Snakin-2 is a small, cysteine-rich antimicrobial protein of flowering plants. The site addressed here spans its short helices and adjoining loops, and the binder is an antibody Fv.

Target sequence: MAVRAFLVLSLLLLSFTYEVSNVEGGVDCDGLCGVRCGAHSRPNVCMRACGTCCVRCGCVPPGTSGNREMCGRCYTDMTTHANKTKCP

Starting design: VH: QVQLVQSGSELKKPGASVKVSCKASGYTFTSYFIHWVRQAPGQGLEWMGWINDDPDRSTYADDFKGRFVFSLDTSVSTAYLQISSLKAEDTAVYYCARRDDDIVALDYWGQGTLVTVSS VL: DIVMTQSPLSLPVTPGEPASISCKSSQSVFLKSIGINLLAWYLQKPGQSPQLLIYWASNRYSGVPDRFSGSGSGTDFTLKISRVEAEDVGVYYCKQQYRPSAFGQGTKLEIK

A model of the two together, with the target as the first chain:
Amino acid sequence: MAVRAFLVLSLLLLSFTYEVSNVEGGVDCDGLCGVRCGAHSRPNVCMRACGTCCVRCGCVPPGTSGNREMCGRCYTDMTTHANKTKCP
Amino acid sequence: QVQLVQSGSELKKPGASVKVSCKASGYTFTSYFIHWVRQAPGQGLEWMGWINDDPDRSTYADDFKGRFVFSLDTSVSTAYLQISSLKAEDTAVYYCARRDDDIVALDYWGQGTLVTVSS
Amino acid sequence: DIVMTQSPLSLPVTPGEPASISCKSSQSVFLKSIGINLLAWYLQKPGQSPQLLIYWASNRYSGVPDRFSGSGSGTDFTLKISRVEAEDVGVYYCKQQYRPSAFGQGTKLEIK
Repeated sequence: MAVRAFLVLSLLLLSFTYEVSNVEGGVDCDGLCGVRCGAHSRPNVCMRACGTCCVRCGCVPPGTSGNREMCGRCYTDMTTHANKTKCP
Repeated sequence: QVQLVQSGSELKKPGASVKVSCKASGYTFTSYFIHWVRQAPGQGLEWMGWINDDPDRSTYADDFKGRFVFSLDTSVSTAYLQISSLKAEDTAVYYCARRDDDIVALDYWGQGTLVTVSS
Repeated sequence: DIVMTQSPLSLPVTPGEPASISCKSSQSVFLKSIGINLLAWYLQKPGQSPQLLIYWASNRYSGVPDRFSGSGSGTDFTLKISRVEAEDVGVYYCKQQYRPSAFGQGTKLEIK
């Protein structure tokens, strides 16, 4: 009982600490885009789009996909000249 | 055309608060970051931080975390800097500046607001 | 934090002569994902607000005379004025916008 509760609490604290650090830290566009694009089939294309959007919006969504709304309309609404979503 | 017009100079006593305004015109206010920059008398420029409407986020330089608060009122295209618990070392000119998102540089600056804190 | 170091801090120049200002960053300001240096140069003339001169290390901002040029990459940057004019007096600042931002301490250019 106590050992499982301690492990769960430790994992929750680690998760919370990570989220707080990312919010308070500066934006590392190359590092964050490296993570974001890590699963992309065309990593160099992803990196270039992610870097442009990160510089413009000051944000990269967490994970390798999804969560784009966490970076606001700057990130979600930016499009290419072909009206396709620009920001991965 | 692009203009940032700041509020007038302020004379305050230690412990008071001040709110500097920066009214933008000639562009889509919500599409650009606003930076705040301090210049103490006879000193260089200090970057204080920036604020953006979307994403709704502020970033402060380490020395400006705490008593310095940035805010926006998008209905009147105005950025604000509020300084609480004023100290004598807060005496400075405070600039607002727009960051152009294509060139990633401060292309337009306000005229500066002198805040003087003295007993 | 990225520390920006300018040299010289004071630069007396004879009108018509060239001037050169160095800016060094403690870490690279080159953004690999898009291939640009997030480094800008500003001039603050006496009694005025700062004005943008150079962005991305080497691109002149609109309206800036072509006697101003910027160069460098990564950690070492230079602003050059080919022929100094009286209107060029003031304090020159480099500024990085890589993480998150910082100014150099400034270089005061004076006519001697």

Binder residues are labelled HC (heavy chain) or LC (light chain), and unlabelled residues belong to the target. Numbering runs sequentially along each chain, not by an antibody scheme. Nothing here is measured in a laboratory: structures and outcomes alike are computed predictions.

Initially, the HC loops meet target Val55, Arg56 and the stretch around Arg73. The LC loops meet target Asp28, Asp30 and the helical face from Met47 to Val55. Each step edits the running best and is compared with it.

## Step 1: LC 31 and 32

LC Leu31Ile/Lys32Ser is predicted to be neutral. In CDR-L1, LC Ile31 only grazes the target where leucine packed against Cys29 and Asp30. LC Ser32 keeps the backbone hydrogen bond to target Asp30 and adds another through its side chain. The changes may offset each other, and the starting design remains the running best.

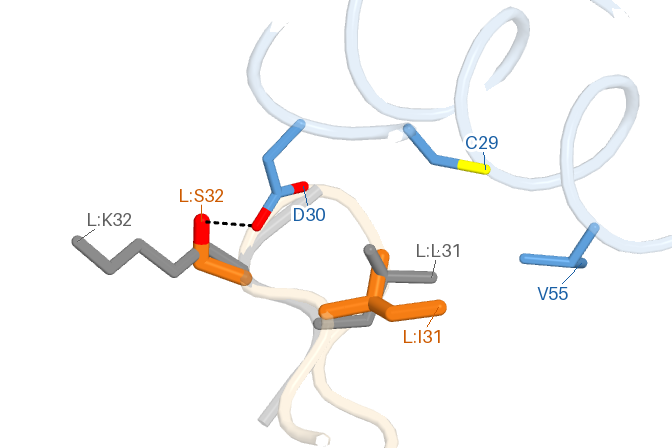
LC Leu31Ile/Lys32Ser near target Cys29, Asp30 and Val55, with old side chains gray, new ones orange and target residues blue. Here and below, any dashes link polar atoms that lie close in one sampled model; some don't hold up in repeat predictions, and the text doesn't count them.

## Step 2: HC 33 and LC 31

HC Phe33Glu with LC Leu31Arg is predicted to bind far more weakly. HC Phe33 lay against target Cys57, and LC Leu31 against Cys29 and Asp30. The variant cannot be placed reliably, but putting charges at both hydrophobic contacts is a plausible cause.

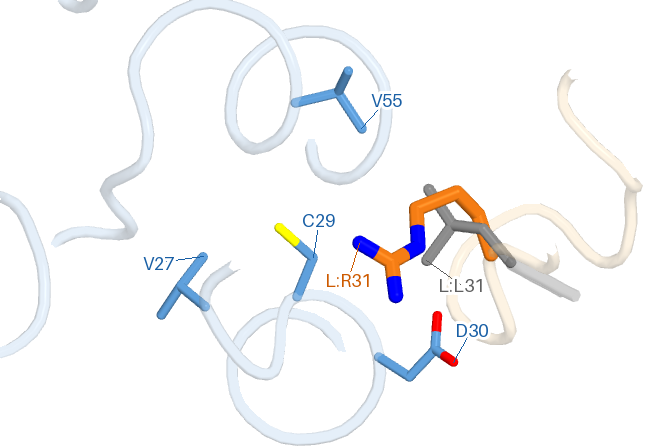
LC Leu31Arg beside target Val27, Cys29, Asp30 and Val55.

## Step 3: LC 31 and 98

LC Leu31His/Tyr98Leu is a poorer predicted binder. A polar ring replaces the leucine against target Cys29 and Asp30, while CDR-L3 loses a tyrosine that brushed Val27, Asp28 and Asp30. The new arrangement is too uncertain to explain the loss.

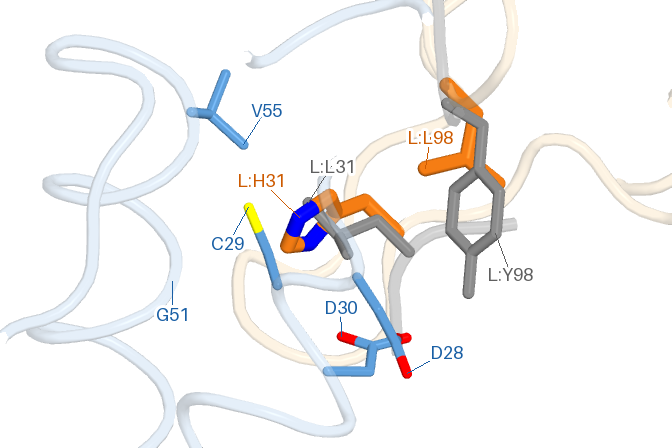
LC Leu31His/Tyr98Leu near target Asp28, Cys29, Asp30, Gly51 and Val55.

## Step 4: LC 32 and 99

LC Lys32Asp/Arg99Tyr is predicted to weaken binding. No dependable structure emerges, but the edits remove the salt bridge from LC Arg99 to target Asp28 and put an acid beside target Asp30. Both could make this acidic patch less hospitable.

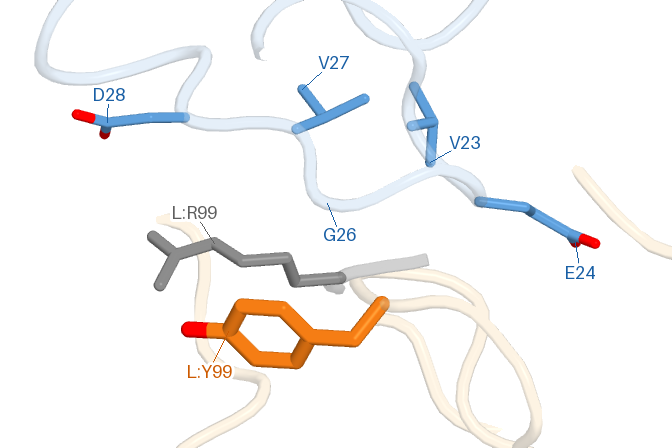
LC Arg99Tyr near target Val23, Glu24, Gly26, Val27 and Asp28.

## Step 5: HC 52 and 102

HC Asn52Tyr/Asp102Glu is predicted to bind more tightly and becomes the running best. In CDR-H2, HC Asn52 had no consistent contact, whereas the larger tyrosine reaches target Cys74. In CDR-H3, HC Glu102 only skims target Arg56, giving up the aspartate's salt bridge, though HC Arg99 now packs against that arginine and HC Asp101 gains a backbone hydrogen bond to it. The aromatic contact may help, but neither edit is tested alone.

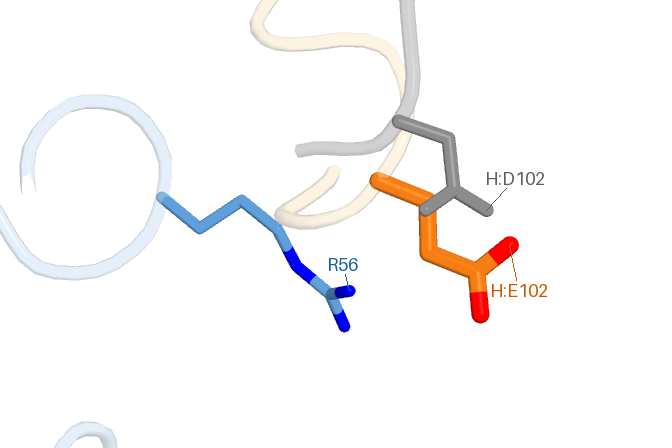
HC Asp102Glu beside target Arg56.

## Step 6: LC 31 and 100

LC Leu31Asn/Pro100Leu is predicted to diminish binding. LC Leu31 packed against target Cys29, Asp30 and Val55, which the polar asparagine scarcely reaches. LC Leu100 retains proline's contacts with target Gly25 and Gly26, so lost packing at LC 31 is the more visible explanation.

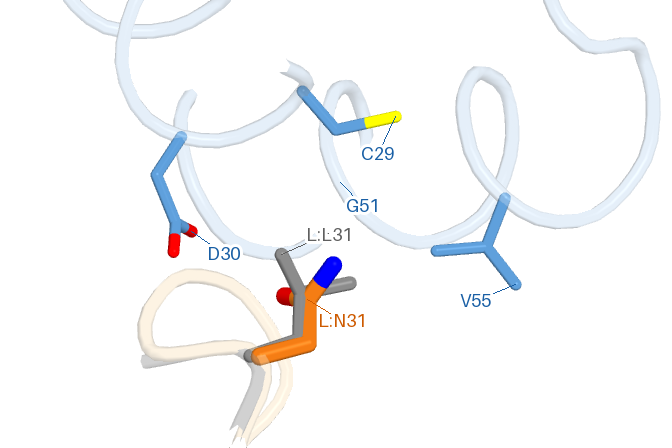
LC Leu31Asn near target Cys29, Asp30, Gly51 and Val55.

## Step 7: HC 52, LC 33 and 99

HC Tyr52Phe with LC Ser33Tyr/Arg99Lys is predicted to be deleterious. HC Phe52 still meets target Cys74. LC Tyr33 keeps its contact with Met47 but loses serine's hydrogen bonds to Asp30, and LC 31 and 32 also lose their hold there. LC Lys99 lies against Val27 and Asp28 without arginine's salt bridge. Weaker pairing with the target's acids probably contributes.

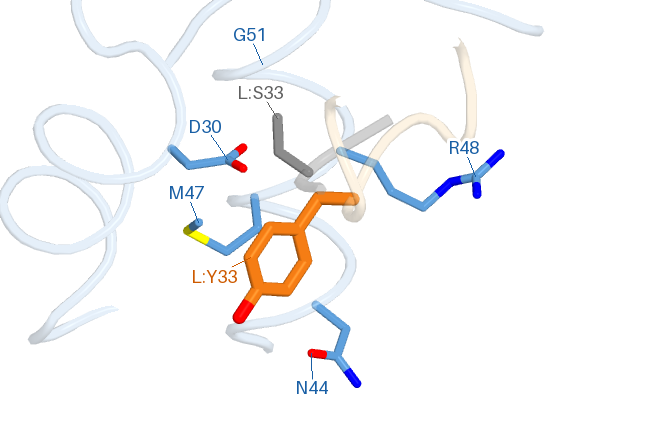
LC Ser33Tyr near target Asp30, Asn44, Met47, Arg48 and Gly51.

## Step 8: LC 98 and 99

LC Tyr98Gly/Arg99Phe is predicted to boost binding and is carried forward. LC Gly98 gives up tyrosine's marginal contacts. LC Phe99 trades the salt bridge to target Asp28 for packing against Val27 and Gly58, plus a main-chain hydrogen bond with Val27. Glycine may give the ring room or flexibility to settle on this nonpolar patch, although their contributions cannot be separated.

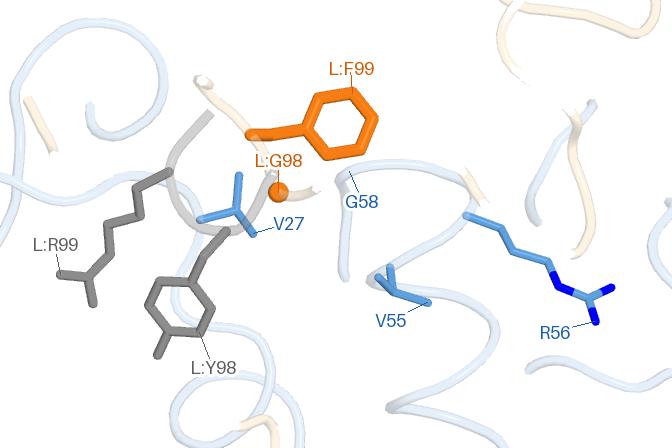
LC Tyr98Gly/Arg99Phe near target Val27, Val55, Arg56 and Gly58, with the old binder overlaid on the new pose.

## Step 9: HC 33 and 54, LC 99

HC Phe33Met/Asp54Glu with LC Phe99Tyr is a much poorer predicted binder. The edits remove the ring against target Cys57, lengthen an acid paired with Arg73, and add a hydroxyl to the ring against Val27 and Gly58. The modelled placement is unreliable, so the cause stays open.

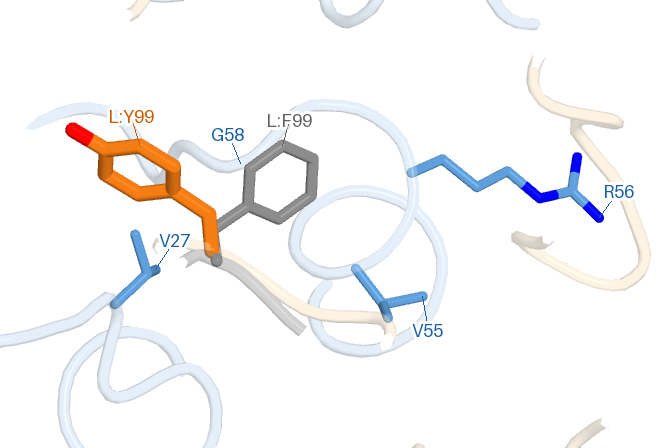
LC Phe99Tyr near target Val27, Val55, Arg56 and Gly58.

## Step 10: LC 33 and 34

LC Ser33Thr/Ile34Phe is predicted to weaken binding greatly. LC Ser33 hydrogen-bonded to target Asp30, while LC Ile34 fitted against helical Arg48, Gly51 and Thr52. Both replacements are bulkier and may crowd the helix, though there is no trustworthy structure to confirm it.

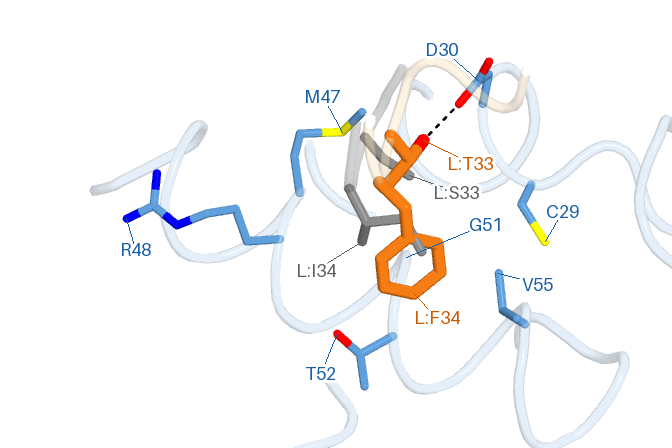
LC Ser33Thr/Ile34Phe near target Cys29, Asp30, Met47, Arg48, Gly51, Thr52 and Val55.

## Step 11: HC 104 and LC 31

HC Val104Met with LC Leu31Asn is predicted to bind much more weakly. HC Met104 preserves valine's contacts with target Val55 and Arg56. LC Asn31 keeps Val55 but loses Cys29 and Asp30, and LC Ile34 leaves Arg48. Asparagine again appears a poor substitute for leucine, but the contacts do not explain so large a drop.

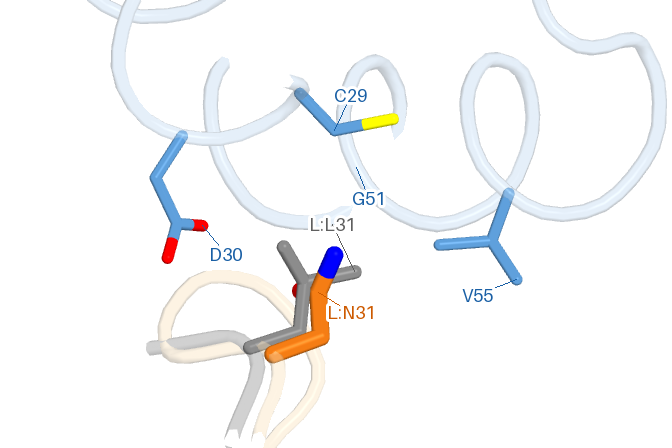
LC Leu31Asn beside target Cys29, Asp30, Gly51 and Val55.

## Step 12: HC 53, LC 30 and 33

HC Asp53Gly with LC Phe30Trp/Ser33Tyr is predicted to diminish binding. Glycine removes the salt bridge that HC Asp53 makes with target Arg73 in the running best. LC Tyr33 packs against Asp30 and Met47 without serine's hydrogen bonds, while LC Trp30, like phenylalanine, hardly contacts Asp30. The binder shifts, and HC Thr30 and Asp54 lose hydrogen bonds to Arg73, suggesting that both ends of the interface loosen.

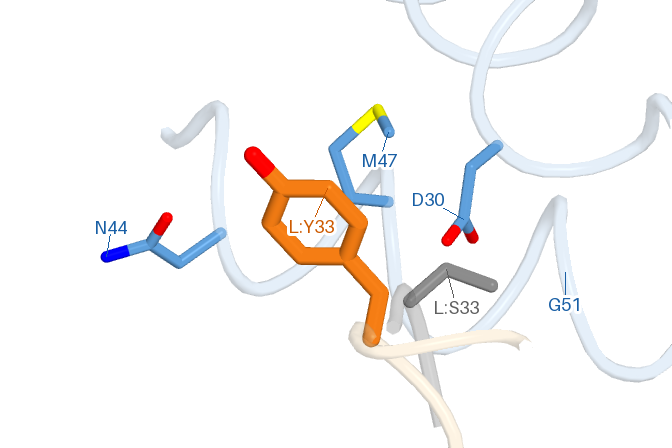
LC Ser33Tyr near target Asp30, Asn44, Met47 and Gly51.

## Step 13: HC 54, LC 33 and 38

HC Asp54Tyr with LC Ser33Asn/Leu38Phe is predicted to be strongly deleterious. The edits remove an acid paired with target Arg73 and enlarge the side chains facing Asp30 and Val55. Lost charge pairing and crowding are both possible, but the complex is too uncertain to distinguish them.

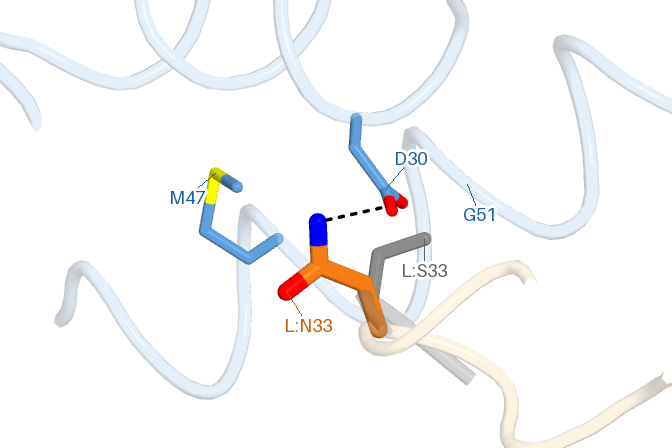
LC Ser33Asn near target Asp30, Met47 and Gly51.

## Step 14: HC 31 and 101, LC 31

HC Ser31Asp/Asp101Asn with LC Leu31Ile is predicted to strengthen binding and becomes the running best. HC Asp31 lightly touches target Arg73 and Met78, where serine had no steady partner. HC Asn101 keeps the backbone hydrogen bond to Arg56, and LC Ile31 retains only Val55 among leucine's packing partners. HC Phe33 moves from Cys57 to Cys74, and HC Asp54 loses its salt bridge. Extra negative charge near Arg73 may help, but the contacts offer no clear explanation.

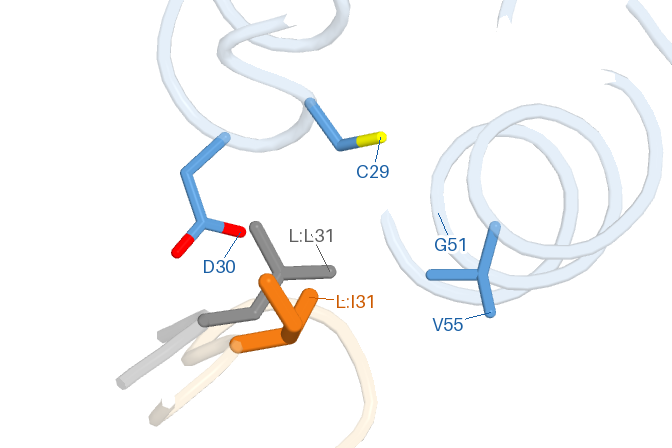
LC Leu31Ile near target Cys29, Asp30, Gly51 and Val55.

## Step 15: HC 53 and LC 31

HC Asp53Glu with LC Ile31Leu is a poorer predicted binder. LC Leu31 regains target Cys29 and Asp30. HC Glu53 keeps the salt bridge to Arg73 but loses its backbone hydrogen bond there, and HC Asp54 loses both its hydrogen bond to Arg73 and its packing against Gly72. The longer acid may preserve charge pairing at the expense of loop fit.

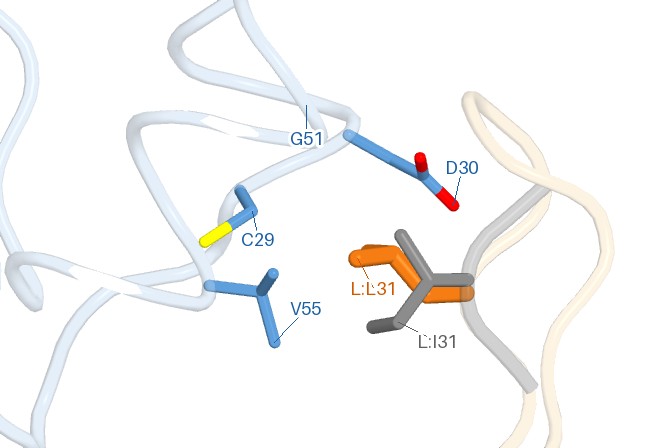
LC Ile31Leu near target Cys29, Asp30, Gly51 and Val55.

## Step 16: HC 33, 52 and 101

HC Phe33Leu/Tyr52Phe/Asn101Leu is predicted to bind more weakly. HC Leu33 abandons target Cys74 and only brushes Arg56, while HC Phe52 keeps Cys74 but loses Arg73. HC Leu101 packs against Arg56 in place of a backbone hydrogen bond. HC Asp53 and Asp54 also lose hydrogen bonds to Arg73, suggesting that the original rings help seat CDR-H2.

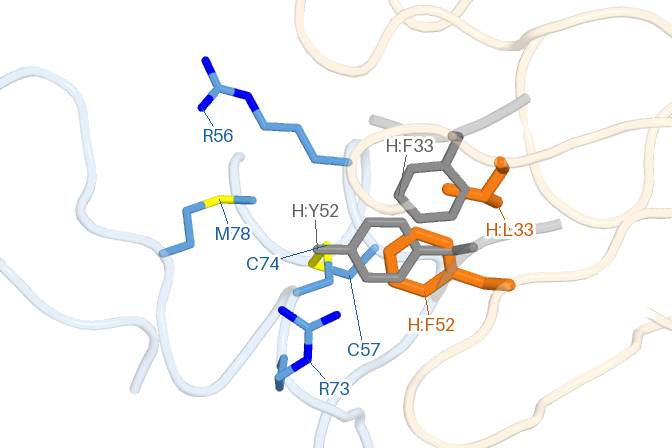
HC Phe33Leu/Tyr52Phe near target Arg56, Cys57, Arg73, Cys74 and Met78.

## The resulting design

The overall best comes from step 14 and combines HC Ser31Asp/Asn52Tyr/Asp101Asn/Asp102Glu with LC Leu31Ile/Tyr98Gly/Arg99Phe. It is predicted to bind far more tightly than the start, with moderate confidence in the modelled interface.

Final design: VH: QVQLVQSGSELKKPGASVKVSCKASGYTFTDYFIHWVRQAPGQGLEWMGWIYDDPDRSTYADDFKGRFVFSLDTSVSTAYLQISSLKAEDTAVYYCARRDNEIVALDYWGQGTLVTVSS VL: DIVMTQSPLSLPVTPGEPASISCKSSQSVFIKSIGINLLAWYLQKPGQSPQLLIYWASNRYSGVPDRFSGSGSGTDFTLKISRVEAEDVGVYYCKQQGFPSAFGQGTKLEIK

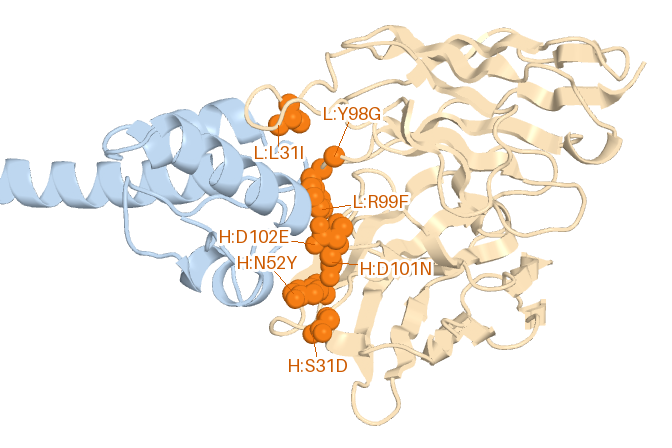
The final complex, with the target pale blue, the binder pale orange and side chains that differ from the start as orange spheres.

## What the target favors

Because every step combines edits, preferences at single positions remain inferences. Around target Gly72, Arg73 and Cys74, the predictions favor aromatic HC Phe33 and Tyr52 beside the short acids HC Asp53 and Asp54. Target Arg56 is held by HC Arg99, Asn101 and Glu102, which forms a salt bridge with it in the final model.

Target Val55 and its helix suit aliphatic side chains at HC 104 and LC 31, 34 and 38. Target Asp30 suits the small, hydrogen-bonding LC Ser33, supported by the backbone of LC Lys32. The patch at target Val27, Cys57 and Gly58 accommodates LC Phe99, introduced together with LC Gly98.

The predictions disfavor combinations that put polar or charged residues at LC 31, enlarge LC 33 or 34, remove the HC Phe33 ring, or replace either CDR-H2 aspartate, even with glutamate.